# Minibinder mutations at a helical site on a Streptomyces zinc-finger domain protein

The target was a Streptomyces protein annotated as containing an elongation factor G-binding protein C-terminal treble-clef zinc-finger domain. The sequence used may represent only one domain.

Target sequence: MHEPRADSRPHRSPRAESIAAQLAALTGSTPRLSVGAGRTRIETDLPPVLSDAGRHMLYATLASADDYGHEPDGGYIWVELHTRLPDPGALTSEQLQGLACAWCGARLYTCRSIGTIQLRPGLNGQLAETAELMVCSPVCATRHP

Starting 92-residue minibinder: SRAEEIAERFKELLNREAEKYDYPPVDDDVLEVNVLEDDRIAVGALIPMLAEIVEEVIEELFGDEEPEIHINEYYDPDGEFKVLVVFAAPLN

Folding the sequences together gives this model.
Amino acid sequence: MHEPRADSRPHRSPRAESIAAQLAALTGSTPRLSVGAGRTRIETDLPPVLSDAGRHMLYATLASADDYGHEPDGGYIWVELHTRLPDPGALTSEQLQGLACAWCGARLYTCRSIGTIQLRPGLNGQLAETAELMVCSPVCATRHP
Amino acid sequence: SRAEEIAERFKELLNREAEKYDYPPVDDDVLEVNVLEDDRIAVGALIPMLAEIVEEVIEELFGDEEPEIHINEYYDPDGEFKVLVVFAAPLN
């Protein structure tokens, strides 16, 4: 980051910058980033030829994101990083307990935290109730909650 | 070229560590090298070594330079641990 006012623009998280740098290094193309609606989307053009090693490394990068895909007609791949946590009312008890993936609902084995949500505000002397949400790591292949 | 020199030196240092810690040898089929639009050299590797070892190799490779480095711990579909490392450095 070379600009003196980087934090005054829409935020690009270190995670987003890292994934973008990986995609650039692995494809040779400059990724396109957009931030909005609680998501950061990163798109990268694929080279016409990609080695077996390049494909495996690229998959490892894509799998570190929250969602990913391939647009064959456009010749690019994309990832999404979710910057907004799920609404607690949309989650099952197992998801709220960190036993199931907050994205896909599958029972967790390897997982990572995506942050803490508030279940109840503090009110009338009661402390706020919170939950730490966990997701699949690497990212779930069928991510349709 | 400088890109080939960096990649060969990186492979040499990784293989030194592989012999020292009994990891599999590293050859060219696990490395990827690109030249970026901003004239940096980018190198990627997906290798079965601890991230700390790979970081030390990169620090030795570049000395006082501060390359852009990105490291992800990754378990492949067979469940085997790997490190994806990507670094970029000026071409000249």

The site was mostly helical, formed by target residues from Glu17 to Gly28 and from Ser51 to Ser64. It mixed nonpolar side chains, including Ala21, Ala25, Leu26, Met57 and Ala60, with polar ones such as Ser18, Gln22 and Thr61. The binder faced it with four β-strands and served, unmutated, as the first lead. All structures and binding effects described here were computed, and none was measured.

## E68I/Y74D

E68I/Y74D was predicted to impair binding severely. In the starting binder, loop residue Glu68 grazed target Ala21, while Tyr74 on strand 3 rested against target Tyr59 and Ala60. The variant could not be placed reliably, so its contacts were unknown. Exchanging an aromatic ring for a short carboxylate may have removed useful packing, although the two mutations were not separated.

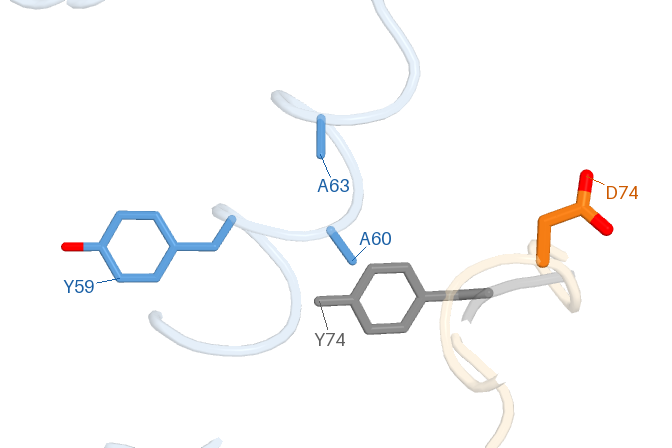
Y74D near target Tyr59, Ala60 and Ala63, with the old side chain in gray, the new one in orange and target residues in blue. These views use one predicted model apiece and draw its polar contacts as dashes; only those that persist from model to model count as bonds in the text.

## L31N/Y74D

L31N/Y74D produced a large predicted loss. Binder Leu31 on strand 1 had lightly touched target Ala53 and Met57, and asparagine reached only Met57. Asp74 made no stable contact. Despite some new contacts elsewhere, binder His70 lost its packing against target Gln22, and binder Val86 lost target Leu26. Y74D was common to both designs so far, suggesting that aspartate suited the Tyr59/Ala60 surface poorly.

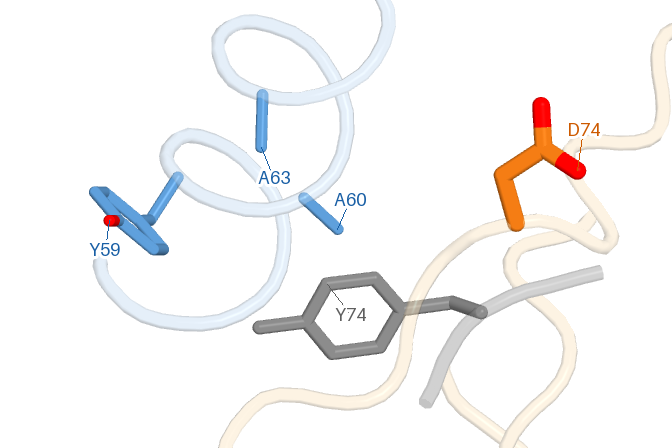
Y74D, from the L31N/Y74D design, beside target Tyr59, Ala60 and Ala63.

## Y74R/V86E

Y74R/V86E was far inferior by the score, and no dependable binding arrangement emerged. Binder Val86 on strand 4 had been nestled against target Gln22, Ala25 and Leu26. Glutamate there would probably have to shed water without gaining a charged partner, while arginine at binder position 74 removed the aromatic ring. Either could have contributed.

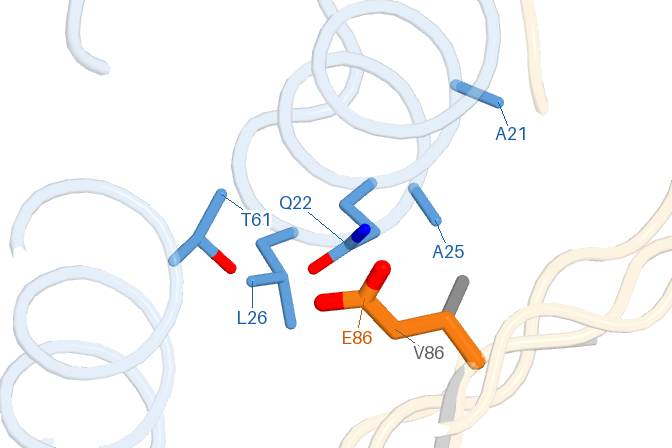
V86E near target Ala21, Gln22, Ala25, Leu26 and Thr61, with the variant overlaid on the earlier design's pose.

## L84Y/V86S

L84Y/V86S was expected to reduce affinity sharply. Binder Leu84, also on strand 4, had lain against target Met57, Ala60 and Thr61. The variant's placement was too uncertain to assign contacts. Tyrosine may have been too bulky for that space, and serine too small and polar to replace valine.

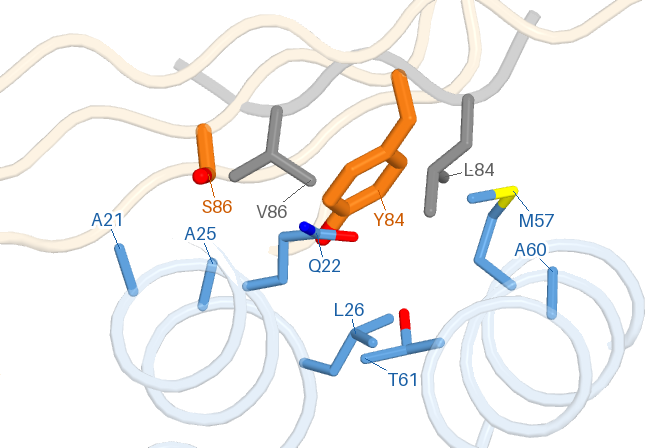
L84Y and V86S among target Ala21, Gln22, Ala25, Leu26, Met57, Ala60 and Thr61.

## L36V/A42S

A large predicted loss followed L36V/A42S. Binder Leu36 on strand 1 had brushed target Ala24, Ala25 and Gly28, and the shorter valine no longer reached Gly28. On strand 2, Ser42 kept alanine's contact with target Ala25 and added a hydrogen bond to its backbone. These modest changes did not explain the size of the effect.

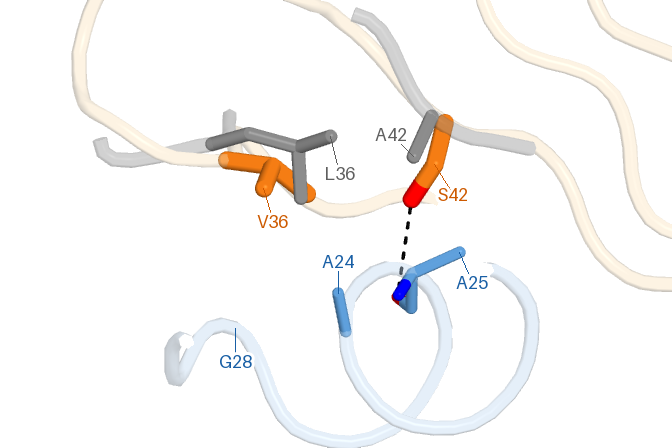
L36V and A42S beside target Ala24, Ala25 and Gly28.

## E32I/L46I

E32I/L46I left predicted binding essentially unchanged. Binder Glu32 on strand 1 had hydrogen-bonded to target Ser51 and contacted Gly54 and Met57. Isoleucine gave up the bond and lay against Leu26 and Met57. On strand 2, Ile46 retained leucine's contact with target His56 and also met Met57. The added nonpolar packing may have offset the lost bond, and the starting binder remained the current lead.

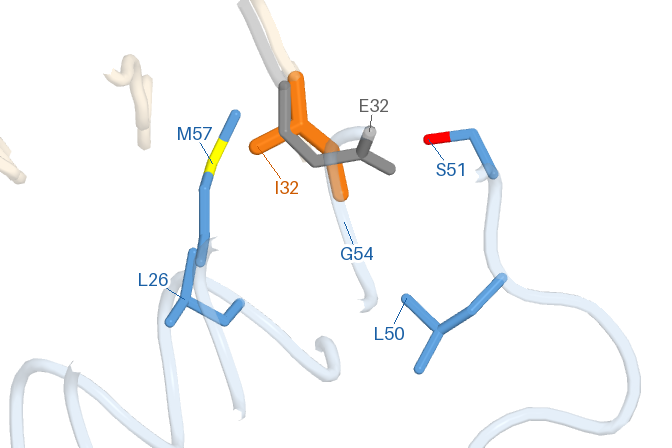
E32I near target Leu26, Leu50, Ser51, Gly54 and Met57.

## H70M/L84K

H70M/L84K was predicted to impair binding greatly, and the complex could not be modelled with confidence. Binder His70 on strand 3 had hydrogen-bonded to target Ser18 and sat against Ser18, Ala21 and Gln22. Methionine lacked the ring and its polar nitrogens, while Lys84 put a charge where leucine had covered target Met57. Both were plausible costs.

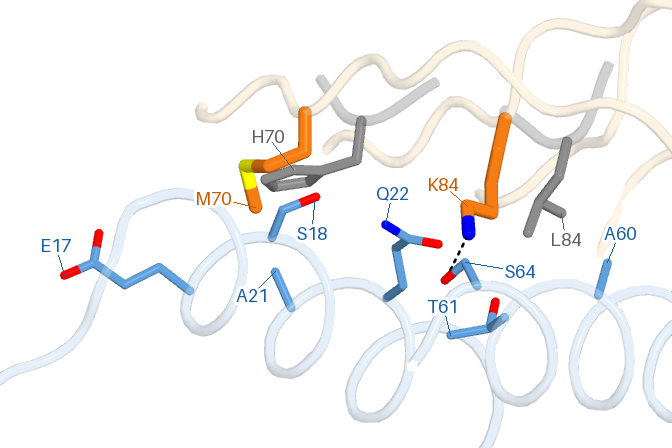
H70M and L84K with target Glu17, Ser18, Ala21, Gln22, Ala60, Thr61 and Ser64.

## E32V/Y74H

E32V/Y74H was superior by the score and became the current lead. Binder Val32 gave up glutamate's hydrogen bond to target Ser51 but stayed against Met57. His74 preserved tyrosine's contacts with target Tyr59 and Ala60, and binder Leu36 settled onto target Ala24. A compact nonpolar group probably suited the methionine, and the imidazole apparently sufficed as a flat ring. Neither mutation could be credited alone.

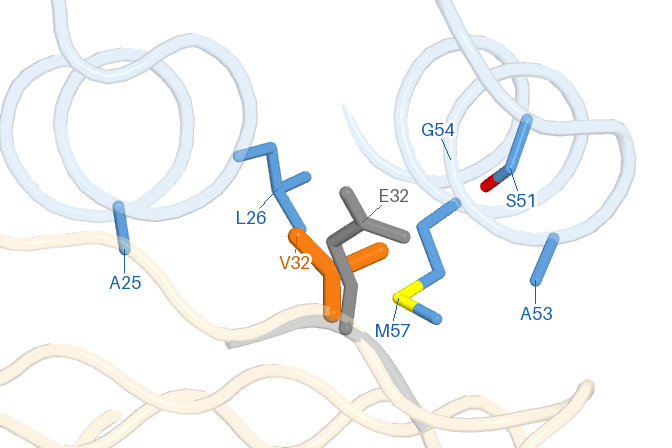
E32V near target Ala25, Leu26, Ser51, Ala53, Gly54 and Met57.

## L36F/E37D

Relative to the new lead, L36F/E37D was expected to reduce affinity. Binder Phe36 spread over target Ala24, Ala25 and Gly28, whereas leucine had engaged only Ala24. In the adjoining loop, the shorter Asp37 lost glutamate's hydrogen bond to target Thr30. Binder Asn34 lost contact with target Gly28 but gained a bond to the Leu26 backbone. Broader coverage did not yield a better score, and the contacts left the cause unclear.

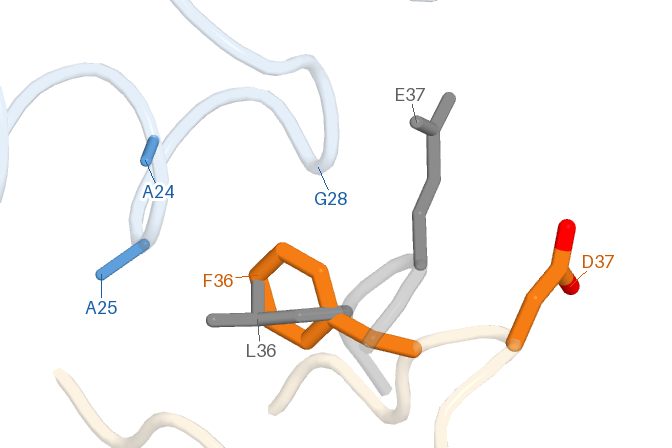
L36F and E37D near target Ala24, Ala25 and Gly28, with the old binder overlaid on the new pose.

## V32W/L46I

V32W/L46I gave a large predicted loss. Binder Trp32 extended beyond target Met57 to Ala25 and Leu26 and hydrogen-bonded to the Ala25 backbone, while Ile46 exchanged target His56 for Ala53. The binder shifted, parting its His74 from target Tyr59 and bringing its Glu68 near the like-charged target Glu17. Because L46I had appeared earlier without a net penalty, the bulky indole was the likelier cause.

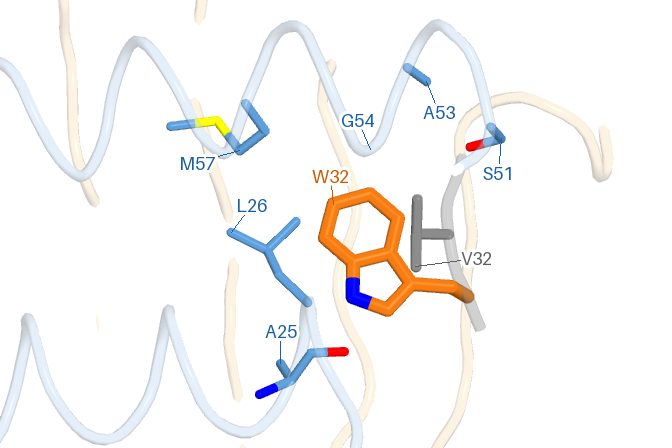
V32W with target Ala25, Leu26, Ser51, Ala53, Gly54 and Met57.

## A45V/A88F

A45V/A88F was predicted to improve binding and was carried forward with E32V/Y74H as the current lead. On strand 4, binder Ala88 had made no lasting contact, whereas Phe88 covered target Ala21 and Ala25. Small side chains on a helix leave a shallow surface that a ring can lie across. Val45 on strand 2, like alanine, only skimmed target Met57.

Binder Val32 also gained target Ala53, binder Asn72 rested against target Gln22, and binder Leu36 moved from target Ala24 to Gly28. The bond from binder Glu37 to target Thr30 disappeared. Phe88 offered the clearest explanation for the gain, but was not tested alone.

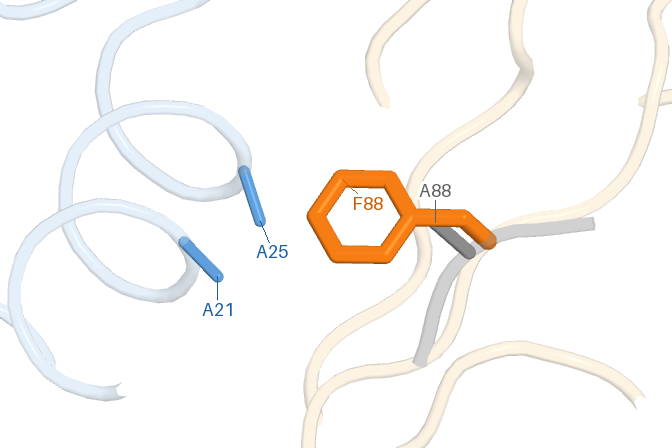
A88F beside target Ala21 and Ala25.

## H74K/F88L

H74K/F88L was inferior to the current lead by the score. Binder Lys74 kept target Ala60 but lost Tyr59, and Leu88 made only a glancing contact with target Ala21. Binder Val86 also slipped off target Ala25. Each mutation removed a ring and reduced coverage, consistent with a preference for flat side chains at these positions.

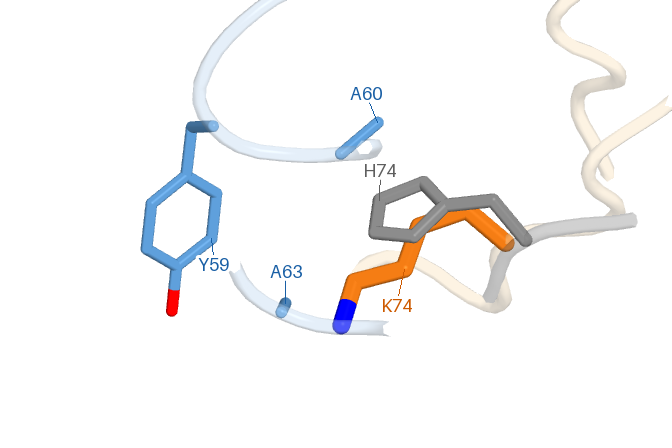
H74K near target Tyr59, Ala60 and Ala63.

## L46V/N72S

L46V/N72S resulted in a predicted loss. Binder Val46 still met target His56 and Met57, as leucine had in the current lead. On strand 3, Asn72 had bridged the two target helices through hydrogen bonds to Gln22 and the Ala60 backbone. Serine, probably too short to span them, only grazed Gln22. Binder Phe88 also lost target Ala25, and a new backbone bond between binder Asp29 and target Ala53 apparently did not compensate.

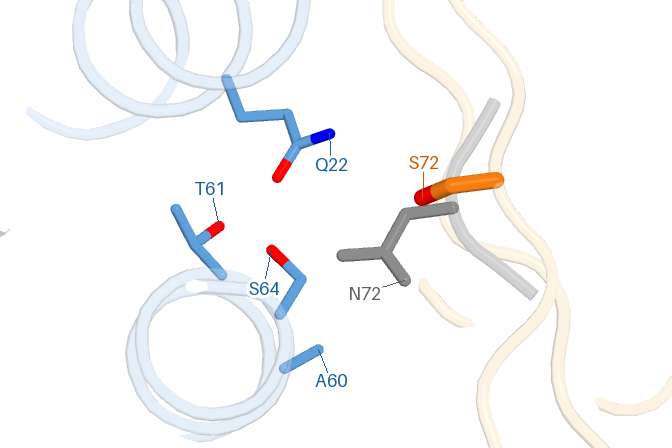
N72S among target Gln22, Ala60, Thr61 and Ser64.

## L31E/N72K

L31E/N72K was expected to reduce affinity substantially. Binder Glu31 gained a hydrogen bond to target Ser51 and closer contact with Met57 than leucine had made. Lys72, however, lay against target Ser64 and formed neither of asparagine's bonds. Together with N72S, this suggested that the amide's length and bonding geometry mattered, though a cost from replacing Leu31 remained possible.

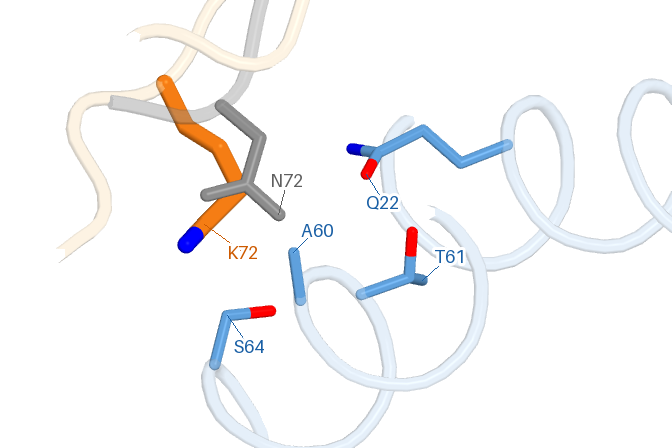
N72K with target Gln22, Ala60, Thr61 and Ser64.

## E68K/L84Q

By the score, E68K/L84Q was markedly inferior. Binder Lys68 formed a salt bridge with target Glu17, which glutamate could not. Gln84 kept leucine's contact with target Met57 and hydrogen-bonded to Gln22, Thr61 and the Met57 backbone, while binder Asn72 lost its hold on Gln22. The new bonds may not have repaid the cost of burying a polar group. Designs with tyrosine or lysine at binder position 84 had fared similarly.

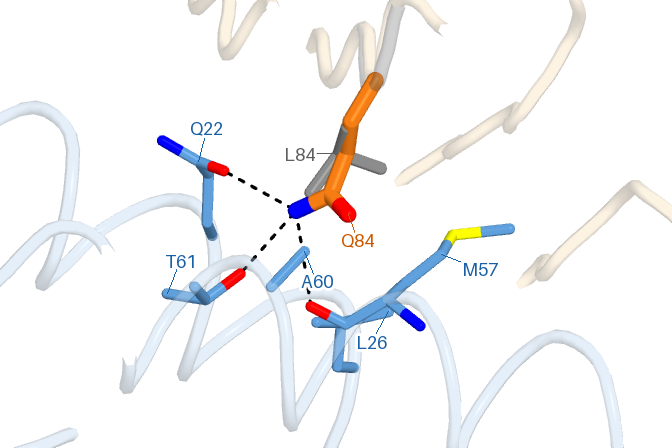
L84Q near target Gln22, Leu26, Met57, Ala60 and Thr61, with the old binder overlaid on the new pose.

## V86S/F88V

V86S/F88V was predicted to impair binding strongly. Binder Ser86 made only slight contact with target Gln22 and Ala25, against which valine had fitted closely, and Val88 lost the ring's contacts entirely. Binder Asn72 again disengaged from target Gln22. Shrinking both strand 4 side chains probably left this helix poorly covered.

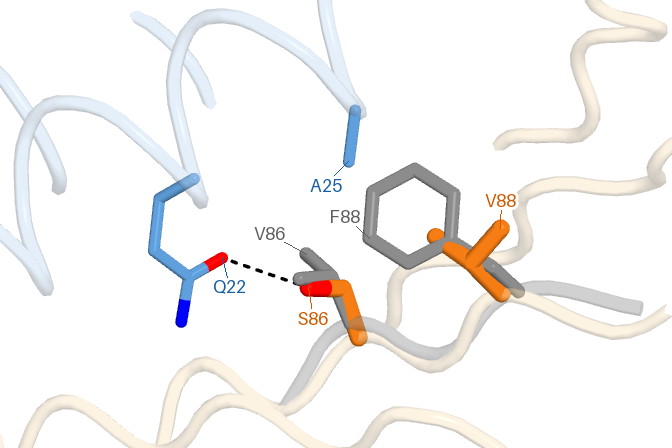
V86S and F88V beside target Gln22 and Ala25, with the old binder overlaid on the new pose.

## The final design and the preferences of the site

The best design was E32V/A45V/Y74H/A88F. It was far superior to the starting binder by the score, and its interface was modelled with confidence.

Final sequence: SRAEEIAERFKELLNREAEKYDYPPVDDDVLVVNVLEDDRIAVGVLIPMLAEIVEEVIEELFGDEEPEIHINEHYDPDGEFKVLVVFFAPLN

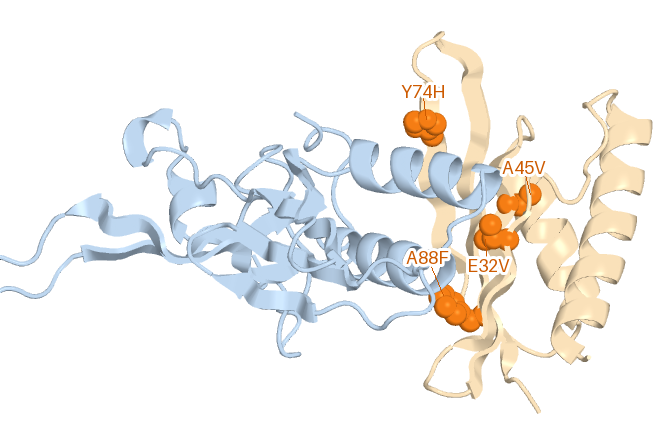
The final complex, with the target in pale blue, the binder in pale orange and side chains that differ from the start as orange spheres.

The predictions favored nonpolar coverage of both target helices, although paired mutations make each positional preference an inference. Over target Ala21 and Ala25, they favored phenylalanine at binder position 88, supported by Val86 and Ala42 at Ala25. Around target Met57, they favored Leu84, Leu46 and a compact aliphatic residue at binder position 32, where valine was retained and isoleucine seemed tolerated. Target Tyr59 and Ala60 were best served by a ring at binder position 74, with histidine in the best design.

The favored polar contacts came from binder Asn72, linking target Gln22 to the Ala60 backbone, and binder Asn34, bonded to the Ala25 backbone. Binder His70 remained against target Ser18 and Ala21, and binder Leu36 against target Gly28.

On the binder, the predictions argued against charged residues at position 74, polar or charged replacements at 84 and 86, tryptophan at 32, smaller side chains at 88, and serine or lysine at 72. They gave no support to trading nonpolar packing for extra hydrogen bonds or a salt bridge.